Researcher: The target is a putative quinol monooxygenase from unclassified Parabacteroides.

Target sequence: MKKMLFSLACGLILLSGCNQPAAEKAAGDGCCGISKDSMQIVMNIPMKIKPESLSAYLAAFEKCRQGTLQEPGVIEYETFRSLTDSTELFLFERWKDTPSHKAHMETPHFKQYKEETTGMRDTTFSKKTVVTYVCPAVNP

Starting nanobody: QVQLQESGGGLVQAGGSLRLSCVASGRTVSNDVMVWFRQAPGKERKFVAAILEGHPSYAESVKGRFTISRDNAKNTVHLQMNSLKPEDTAVYYCHSLDLRVREDYWGKGTQVTVSS

Modelled complex:
């Protein structure tokens, strides 16, 4: 049994006979004795866009979003703007499972978005991405 | 439903200027991302400039030469093109992106030809 790439979450990564990671892939120790590959992923991605790039960024993002919403594993793929700072955005993603999110990163529309938006983000922005894994046993 | 009509294209000598207009009808586009794209023969459609509220953005190839502006009272977006080069020759398209309902609309395009 192989150790998962990241398993520090709830501090209860104690699974009987399962406390080992996958070799190259993140078939890791999740919560409640299930693999992280089976969990939905919620990504909260705060970002600040350079003012001179904001409208170009939003156009590029929407093209990527339209492609992304056709992917079988997507649940949510949206962006929101701050009411108090028009250049601060919040990207909200939800994925059926880890393999679906990995497949998304290999799509032509995602790769085009990364290329088109290179250099548009304010790299001094300090808010951090938060990734949350949702156990299937609590699925609504 | 939004309809977009471009105007102001034509033939101009290198170093000259043109002003494109895009008039929207069907609804107010003041909250849309308004975008200019261009497409040279046999090439992909390329981003030129965009504007959302007070935030214009430009492709690197046109920075300092082109200016995008918006007249919300006339539901119109403009592209002032100065110091034109033969490489600017293309059909220019107006594009409206409604972020609230995730809909986008395209104009029919206007030809810009820059002679050397």
């Amino acid at each position: 049994m192989k150790k998962m790439l990241f398993s520090l979450a709830c501090g209860l990564i104690l699974l009987s006979g399962c406390n080992q990671p996958a070799a190259e892939k993140a078939a890791g120790d999740g919560c409640c004795g299930i693999s992280k590959d089976s969990m939905q992923i919620v990504m909260n991605i705060p970002m600040k866009i350079k003012p001179e790039s904001l409208s170009a960024y939003l156009a590029a993002f929407e093209k990527c979003r339209q492609g992304t919403l056709q992917e079988p594993g997507v649940i949510e793929y949206e962006t929101f703007r701050s009411l108090t700072d028009s250049t601060e955005l919040f990207l909200f993603e939800r994925w059926k499972d880890t393999p679906s999110h990995k497949a998304h990163m290999e799509t032509p529309h995602f790769k085009q978005y990364k290329e088109e938006t290179t250099g548009m983000r304010d790299t001094t922005f300090s808010k951090k991405t938060v990734v949350t894994y949702v156990c299937p046993a609590v699925n609504p | 439903q939004v309809q977009l009509q471009e105007s102001g294209g034509g033939l101009v000598q290198a170093g000259g200027s043109l002003r494109l207009s895009c008039v929207a009808s069907g609804r107010t586009v003041s909250n849309d991302v308004m975008v200019w794209f261009r497409q040279a023969p046999g090439k992909e459609r390329k981003f030129v400039a965009a504007i959302l509220e007070g935030h214009p953005s430009y492709a690197e190839s046109v920075k300092g030469r082109f200016t995008i502006s918006r007249d919300n009272a006339k539901n119109t977006v403009h592209l002032q093109m100065n110091s034109l080069k033969p490489e600017d020759t293309a059909v220019y398209y107006c594009h409206s992106l409604d972020l609230r309902v995730r809909e986008d609309y395209w104009g029919k395009g206007t030809q810009v030809t820059v002679s050397s």

All structures and binding effects here are computed predictions, not measurements.

The first round is L52K/R102F, numbering sequentially along each chain. Binder Leu52 in CDR2 grazes target Ser55, Leu58 and Arg81, while Arg102 in CDR3 salt-bridges target Glu78 and lies against Arg65. Would you expect the pair to destabilise the complex?

Modeller: Yes, it is likely destabilised, with no reliable pose. Losing the salt bridge or placing lysine near target Arg81 could each contribute.

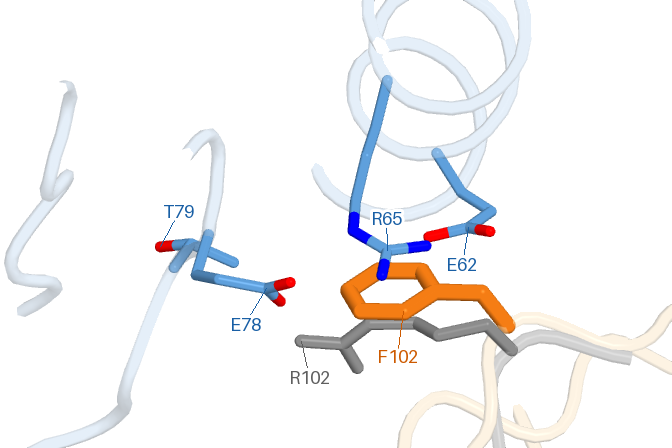
R102F near target Glu62, Arg65, Glu78 and Thr79, with old side chains gray, new ones orange and target residues blue. Throughout, dashed lines are the polar contacts of just the one model drawn; the description keeps to bonds found in a majority of the models.

Researcher: Does L52Y alone, replacing that loosely engaged leucine, retain, exceed or fall short of the starting design's binding?

Modeller: It is predicted to exceed it and becomes the running best. Tyrosine packs against target Leu54, Ser55 and Leu58 and hydrogen-bonds to Arg81. Its ring probably fills space that leucine leaves open, while its hydroxyl finds a polar partner.

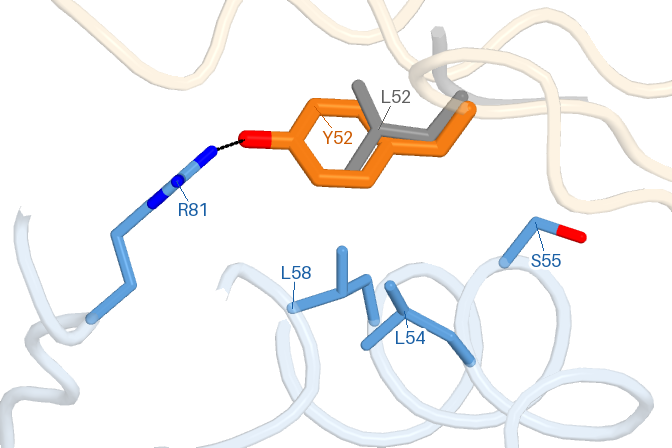
L52Y with target Leu54, Ser55, Leu58 and Arg81.

Researcher: Leu99 in CDR3 rests on target Leu58. Any binding penalty from L99N?

Modeller: Yes, a large predicted penalty, and the pose becomes uncertain. Polar asparagine is probably a poor cover for a hydrophobic leucine.

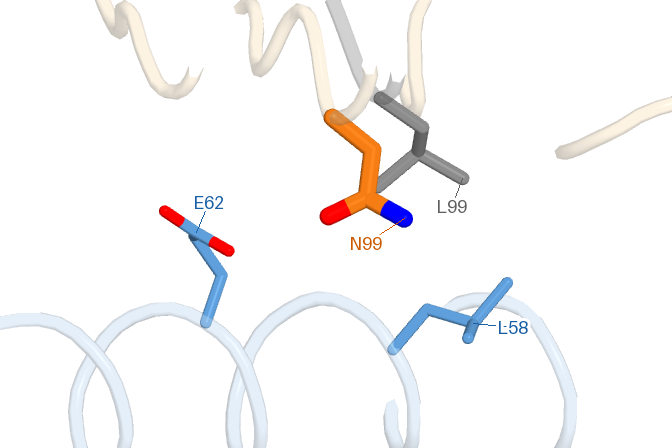
L99N with target Leu58 and Glu62.

Researcher: His55 in CDR2 touches target Leu54 and hydrogen-bonds to Ser86 and, through its backbone, Ser55. What is the expected effect of H55D?

Modeller: Sharply diminished binding is expected, without a dependable pose. Aspartate may lose the ring's packing and put a charge beside that leucine.

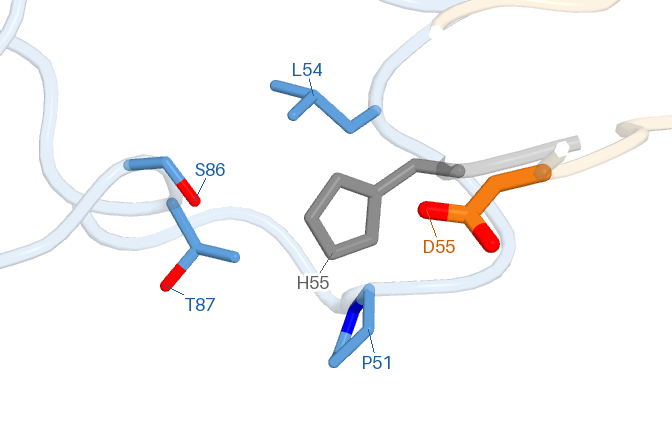
H55D with target Pro51, Leu54, Ser86 and Thr87.

Researcher: Val35 just brushes target Ala59. Is V35A stronger or weaker than the running best?

Modeller: Weaker, in the prediction. Alanine makes no lasting target contact, although binder Arg102 gains packing on target Glu62. So small a contact hardly explains the loss; valine may also support the nanobody's own structure.

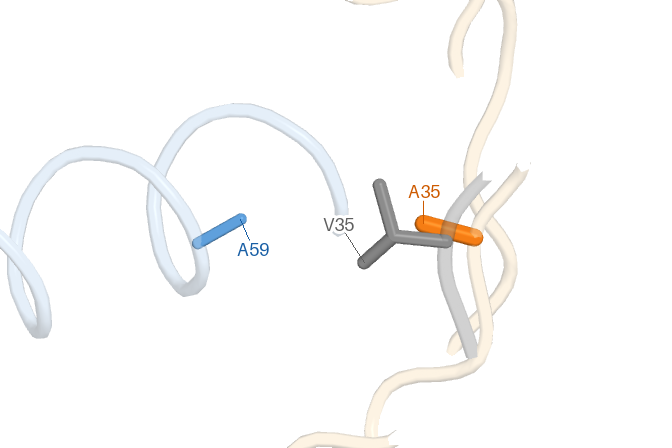
V35A with target Ala59.

Researcher: In the running best, Arg102 salt-bridges target Glu62 and Glu78, hydrogen-bonds to the Thr79 backbone and lies against the like-charged Arg65. Would you expect R102F alone to destabilise the complex?

Modeller: Yes, likely by a wide margin, and no convincing pose emerges. Phenylalanine avoids the like-charge pairing, but its side chain can make neither salt bridges nor hydrogen bonds, which probably matter more.

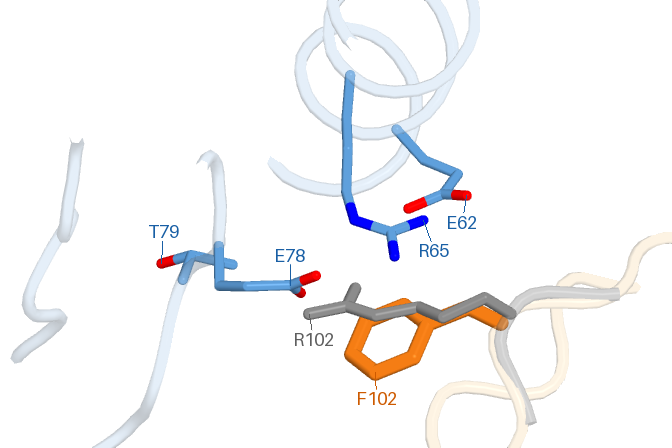
R102F with target Glu62, Arg65, Glu78 and Thr79.

Researcher: Ala50 in CDR2 touches target Ser55 and bonds to it through its backbone, while Tyr52 spans target Leu54, Ser55, Leu58 and Arg81. Does A50P/Y52V retain, exceed or fall short of the running best's binding?

Modeller: It is predicted to fall far short, with no settled pose. Proline constrains the backbone and lacks an amide hydrogen, and valine lacks tyrosine's reach. Either could be responsible.

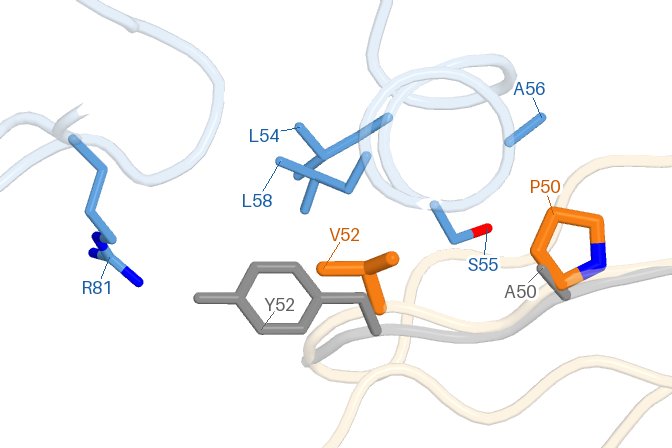
A50P/Y52V with target Leu54, Ser55, Ala56, Leu58 and Arg81.

Researcher: Any penalty from Y52R, replacing the same ring and its hydrogen bond?

Modeller: Yes, a heavy one is predicted, and the placement is unreliable. A positive charge probably sits badly among the target's leucines and beside its Arg81.

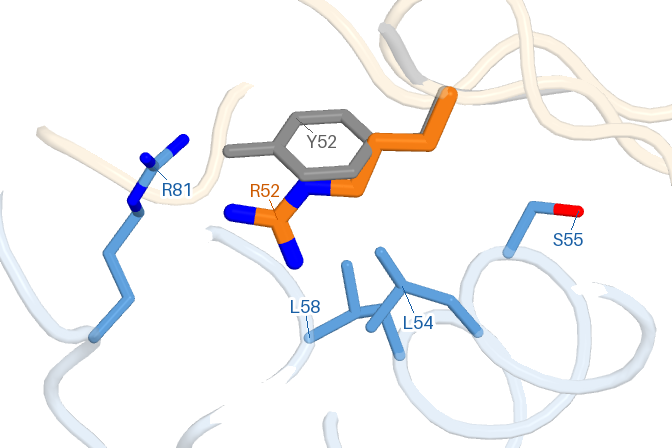
Y52R with target Leu54, Ser55, Leu58 and Arg81.

Researcher: Thr28 in CDR1 has no persistent target contact. What is the expected effect of T28S?

Modeller: Essentially none is expected. Serine also stays clear of the target, so the missing methyl probably matters little. The running best keeps threonine.

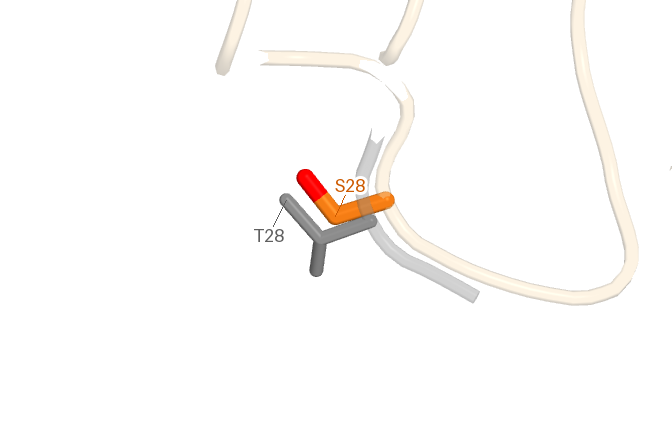
Close-up of T28S, with no target residue near enough to draw.

Researcher: Val33 in CDR1 nestles against target Ser55 and Leu58. Is V33Q stronger or weaker?

Modeller: Much weaker, by prediction, with no trustworthy pose. Glutamine is probably too long and polar for this spot against the helix.

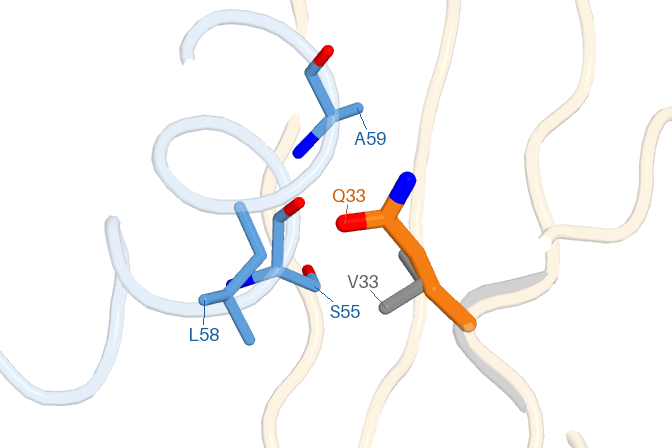
V33Q with target Ser55, Leu58 and Ala59.

Researcher: Glu53 in CDR2 forms a salt bridge with target Arg81. Would you expect E53H to destabilise the complex?

Modeller: Yes, it is likely destabilised. Histidine only skims that arginine and lacks the negative charge that presumably suits its surroundings.

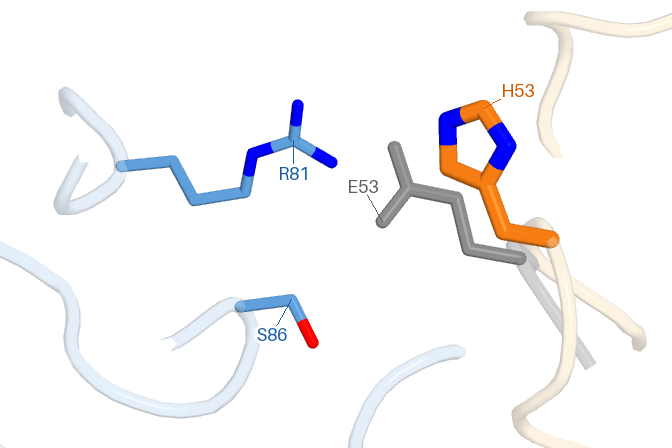
E53H with target Arg81 and Ser86.

Researcher: Ser57 in CDR2 hydrogen-bonds to the target backbone at Glu52, Ser55 and Ala56, bonds further with Ser55, and touches Ser53 and Ala56. How does S57Y compare with the running best?

Modeller: Its predicted binding falls far short, and the pose is unresolved. Tyrosine keeps a hydroxyl, but its bulky ring probably holds that group too far out for serine's close network.

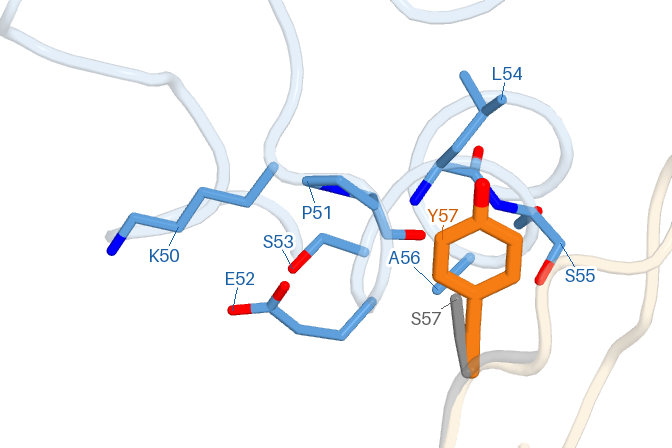
S57Y with target Glu52, Ser53, Ser55 and Ala56.

Researcher: Any penalty from E53M, which also replaces the glutamate paired with target Arg81?

Modeller: Yes, a penalty is predicted. Methionine packs against the arginine, but packing apparently cannot replace charge attraction.

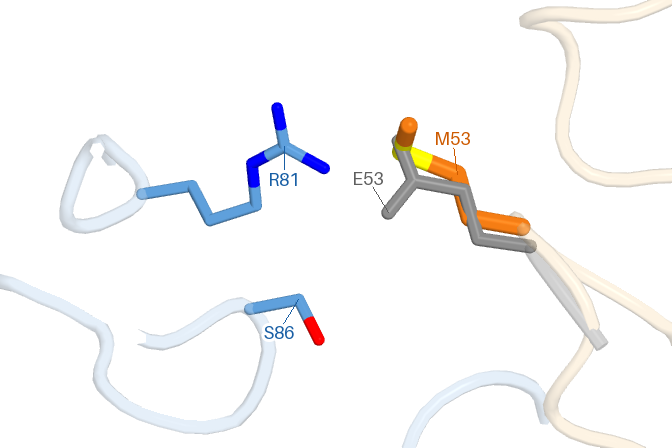
E53M with target Arg81 and Ser86.

Researcher: Y52W/P56S replaces the tyrosine between the target's leucines and Arg81, plus a CDR2 proline that lightly touches target Pro51, Glu52 and Ser55. What is the expected effect?

Modeller: Greatly diminished binding is expected, with no clear pose. Tryptophan may be too large, or serine may loosen the loop; this round cannot separate the two.

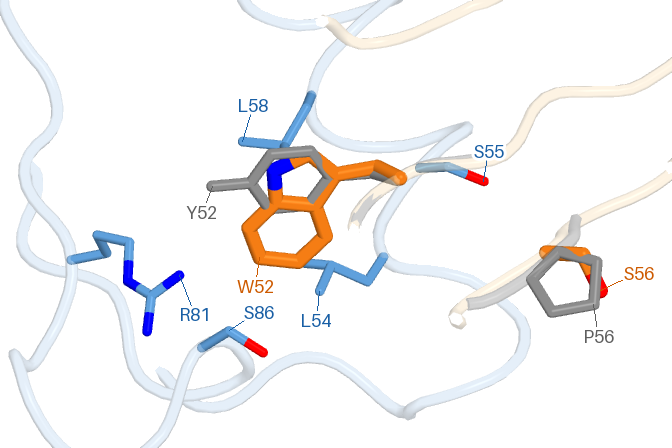
Y52W/P56S with target Leu54, Ser55, Leu58, Arg81 and Ser86.

Researcher: Leu97 in CDR3 leans on target Glu62. Is L97I stronger or weaker?

Modeller: Stronger, as modelled, and it joins L52Y in the running best. Isoleucine keeps that contact and adds target Ala59, while binder Asp104 gains a hydrogen bond to target Gln66. Branching nearer the backbone probably fits this helix face better.

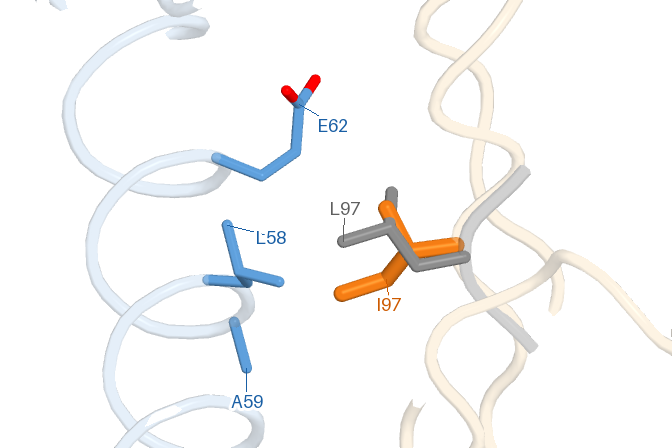
L97I with target Leu58, Ala59 and Glu62.

Researcher: Arg102 still engages target Glu62, Arg65, Glu78 and Thr79. Would you expect R102S to destabilise the complex?

Modeller: Yes, it is likely destabilised. Serine hydrogen-bonds to target Glu62 and Arg65, and binder Leu99 picks up contact with that glutamate, but both salt bridges go. Staying polar may explain why the loss is milder than with phenylalanine.

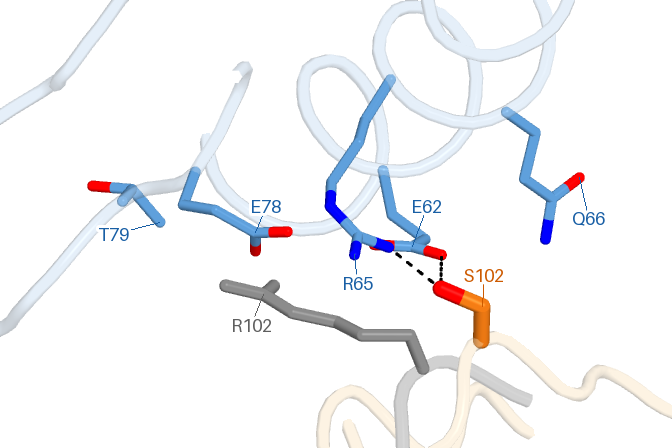
R102S with target Glu62, Arg65, Gln66, Glu78 and Thr79.

Researcher: Ala50 packs and bonds against target Ser55, and Glu53 pairs with target Arg81. Does A50G/E53D retain, exceed or fall short of the running best's binding?

Modeller: It is predicted to exceed it, and both mutations are kept. Glycine loses the packing but keeps the backbone bond. Aspartate gives up the salt bridge to touch and hydrogen-bond target Ser86.

Binder Ile51 gains a backbone bond to target Ser55, while binder His55 loses its bonds to target Ser55 and Ser86 and gains packing on Pro51. Binder Asp104 also comes near the like-charged target Glu62. CDR2 seems to reseat itself, but neither mutation can be credited alone.

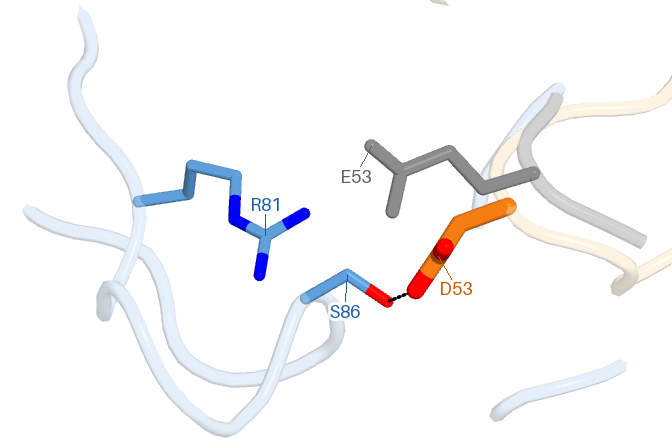
E53D with target Arg81 and Ser86.

Researcher: Which design is best overall, and what does this target want?

Modeller: The best is A50G/L52Y/E53D/L97I, predicted to bind far better than the start, with a confidently modelled interface.

Final sequence: QVQLQESGGGLVQAGGSLRLSCVASGRTVSNDVMVWFRQAPGKERKFVAGIYDGHPSYAESVKGRFTISRDNAKNTVHLQMNSLKPEDTAVYYCHSIDLRVREDYWGKGTQVTVSS

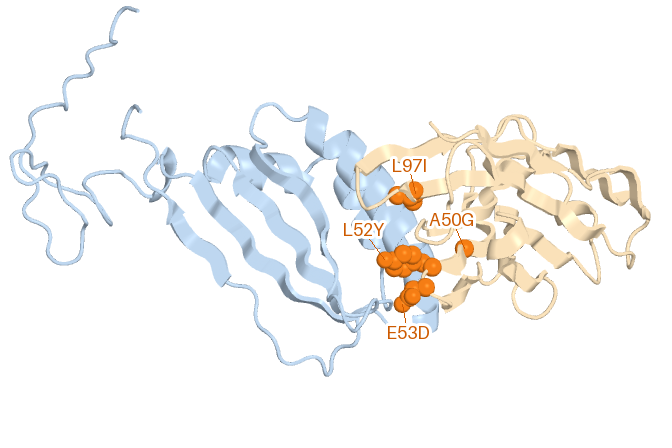
The final complex, with the target pale blue, the binder pale orange and side chains that differ from the start as orange spheres.

The predictions favor a close fit around the target helix bearing Ser55 and Leu58. On the binder, that means compact Val33, small Ser57 for hydrogen bonds, a ring at His55, and Tyr52 to combine packing with a bond to target Arg81. Binder Gly50 and Ile51 add backbone bonds, and Phe47 and Ile97 cover target Ala56, Ala59 and Glu62. Hydrophobic Val35 and Leu99 are worth keeping, though neither is a main contact in the final model.

At the edges, they favor long, positive Arg102 reaching target Glu78 and an acidic residue at binder position 53, with aspartate seen only alongside Gly50. They disfavor polar replacements at binder positions 33 and 99, positive charge at 52, negative charge at 55, bulk at 57, and loss of charge at 53 or 102.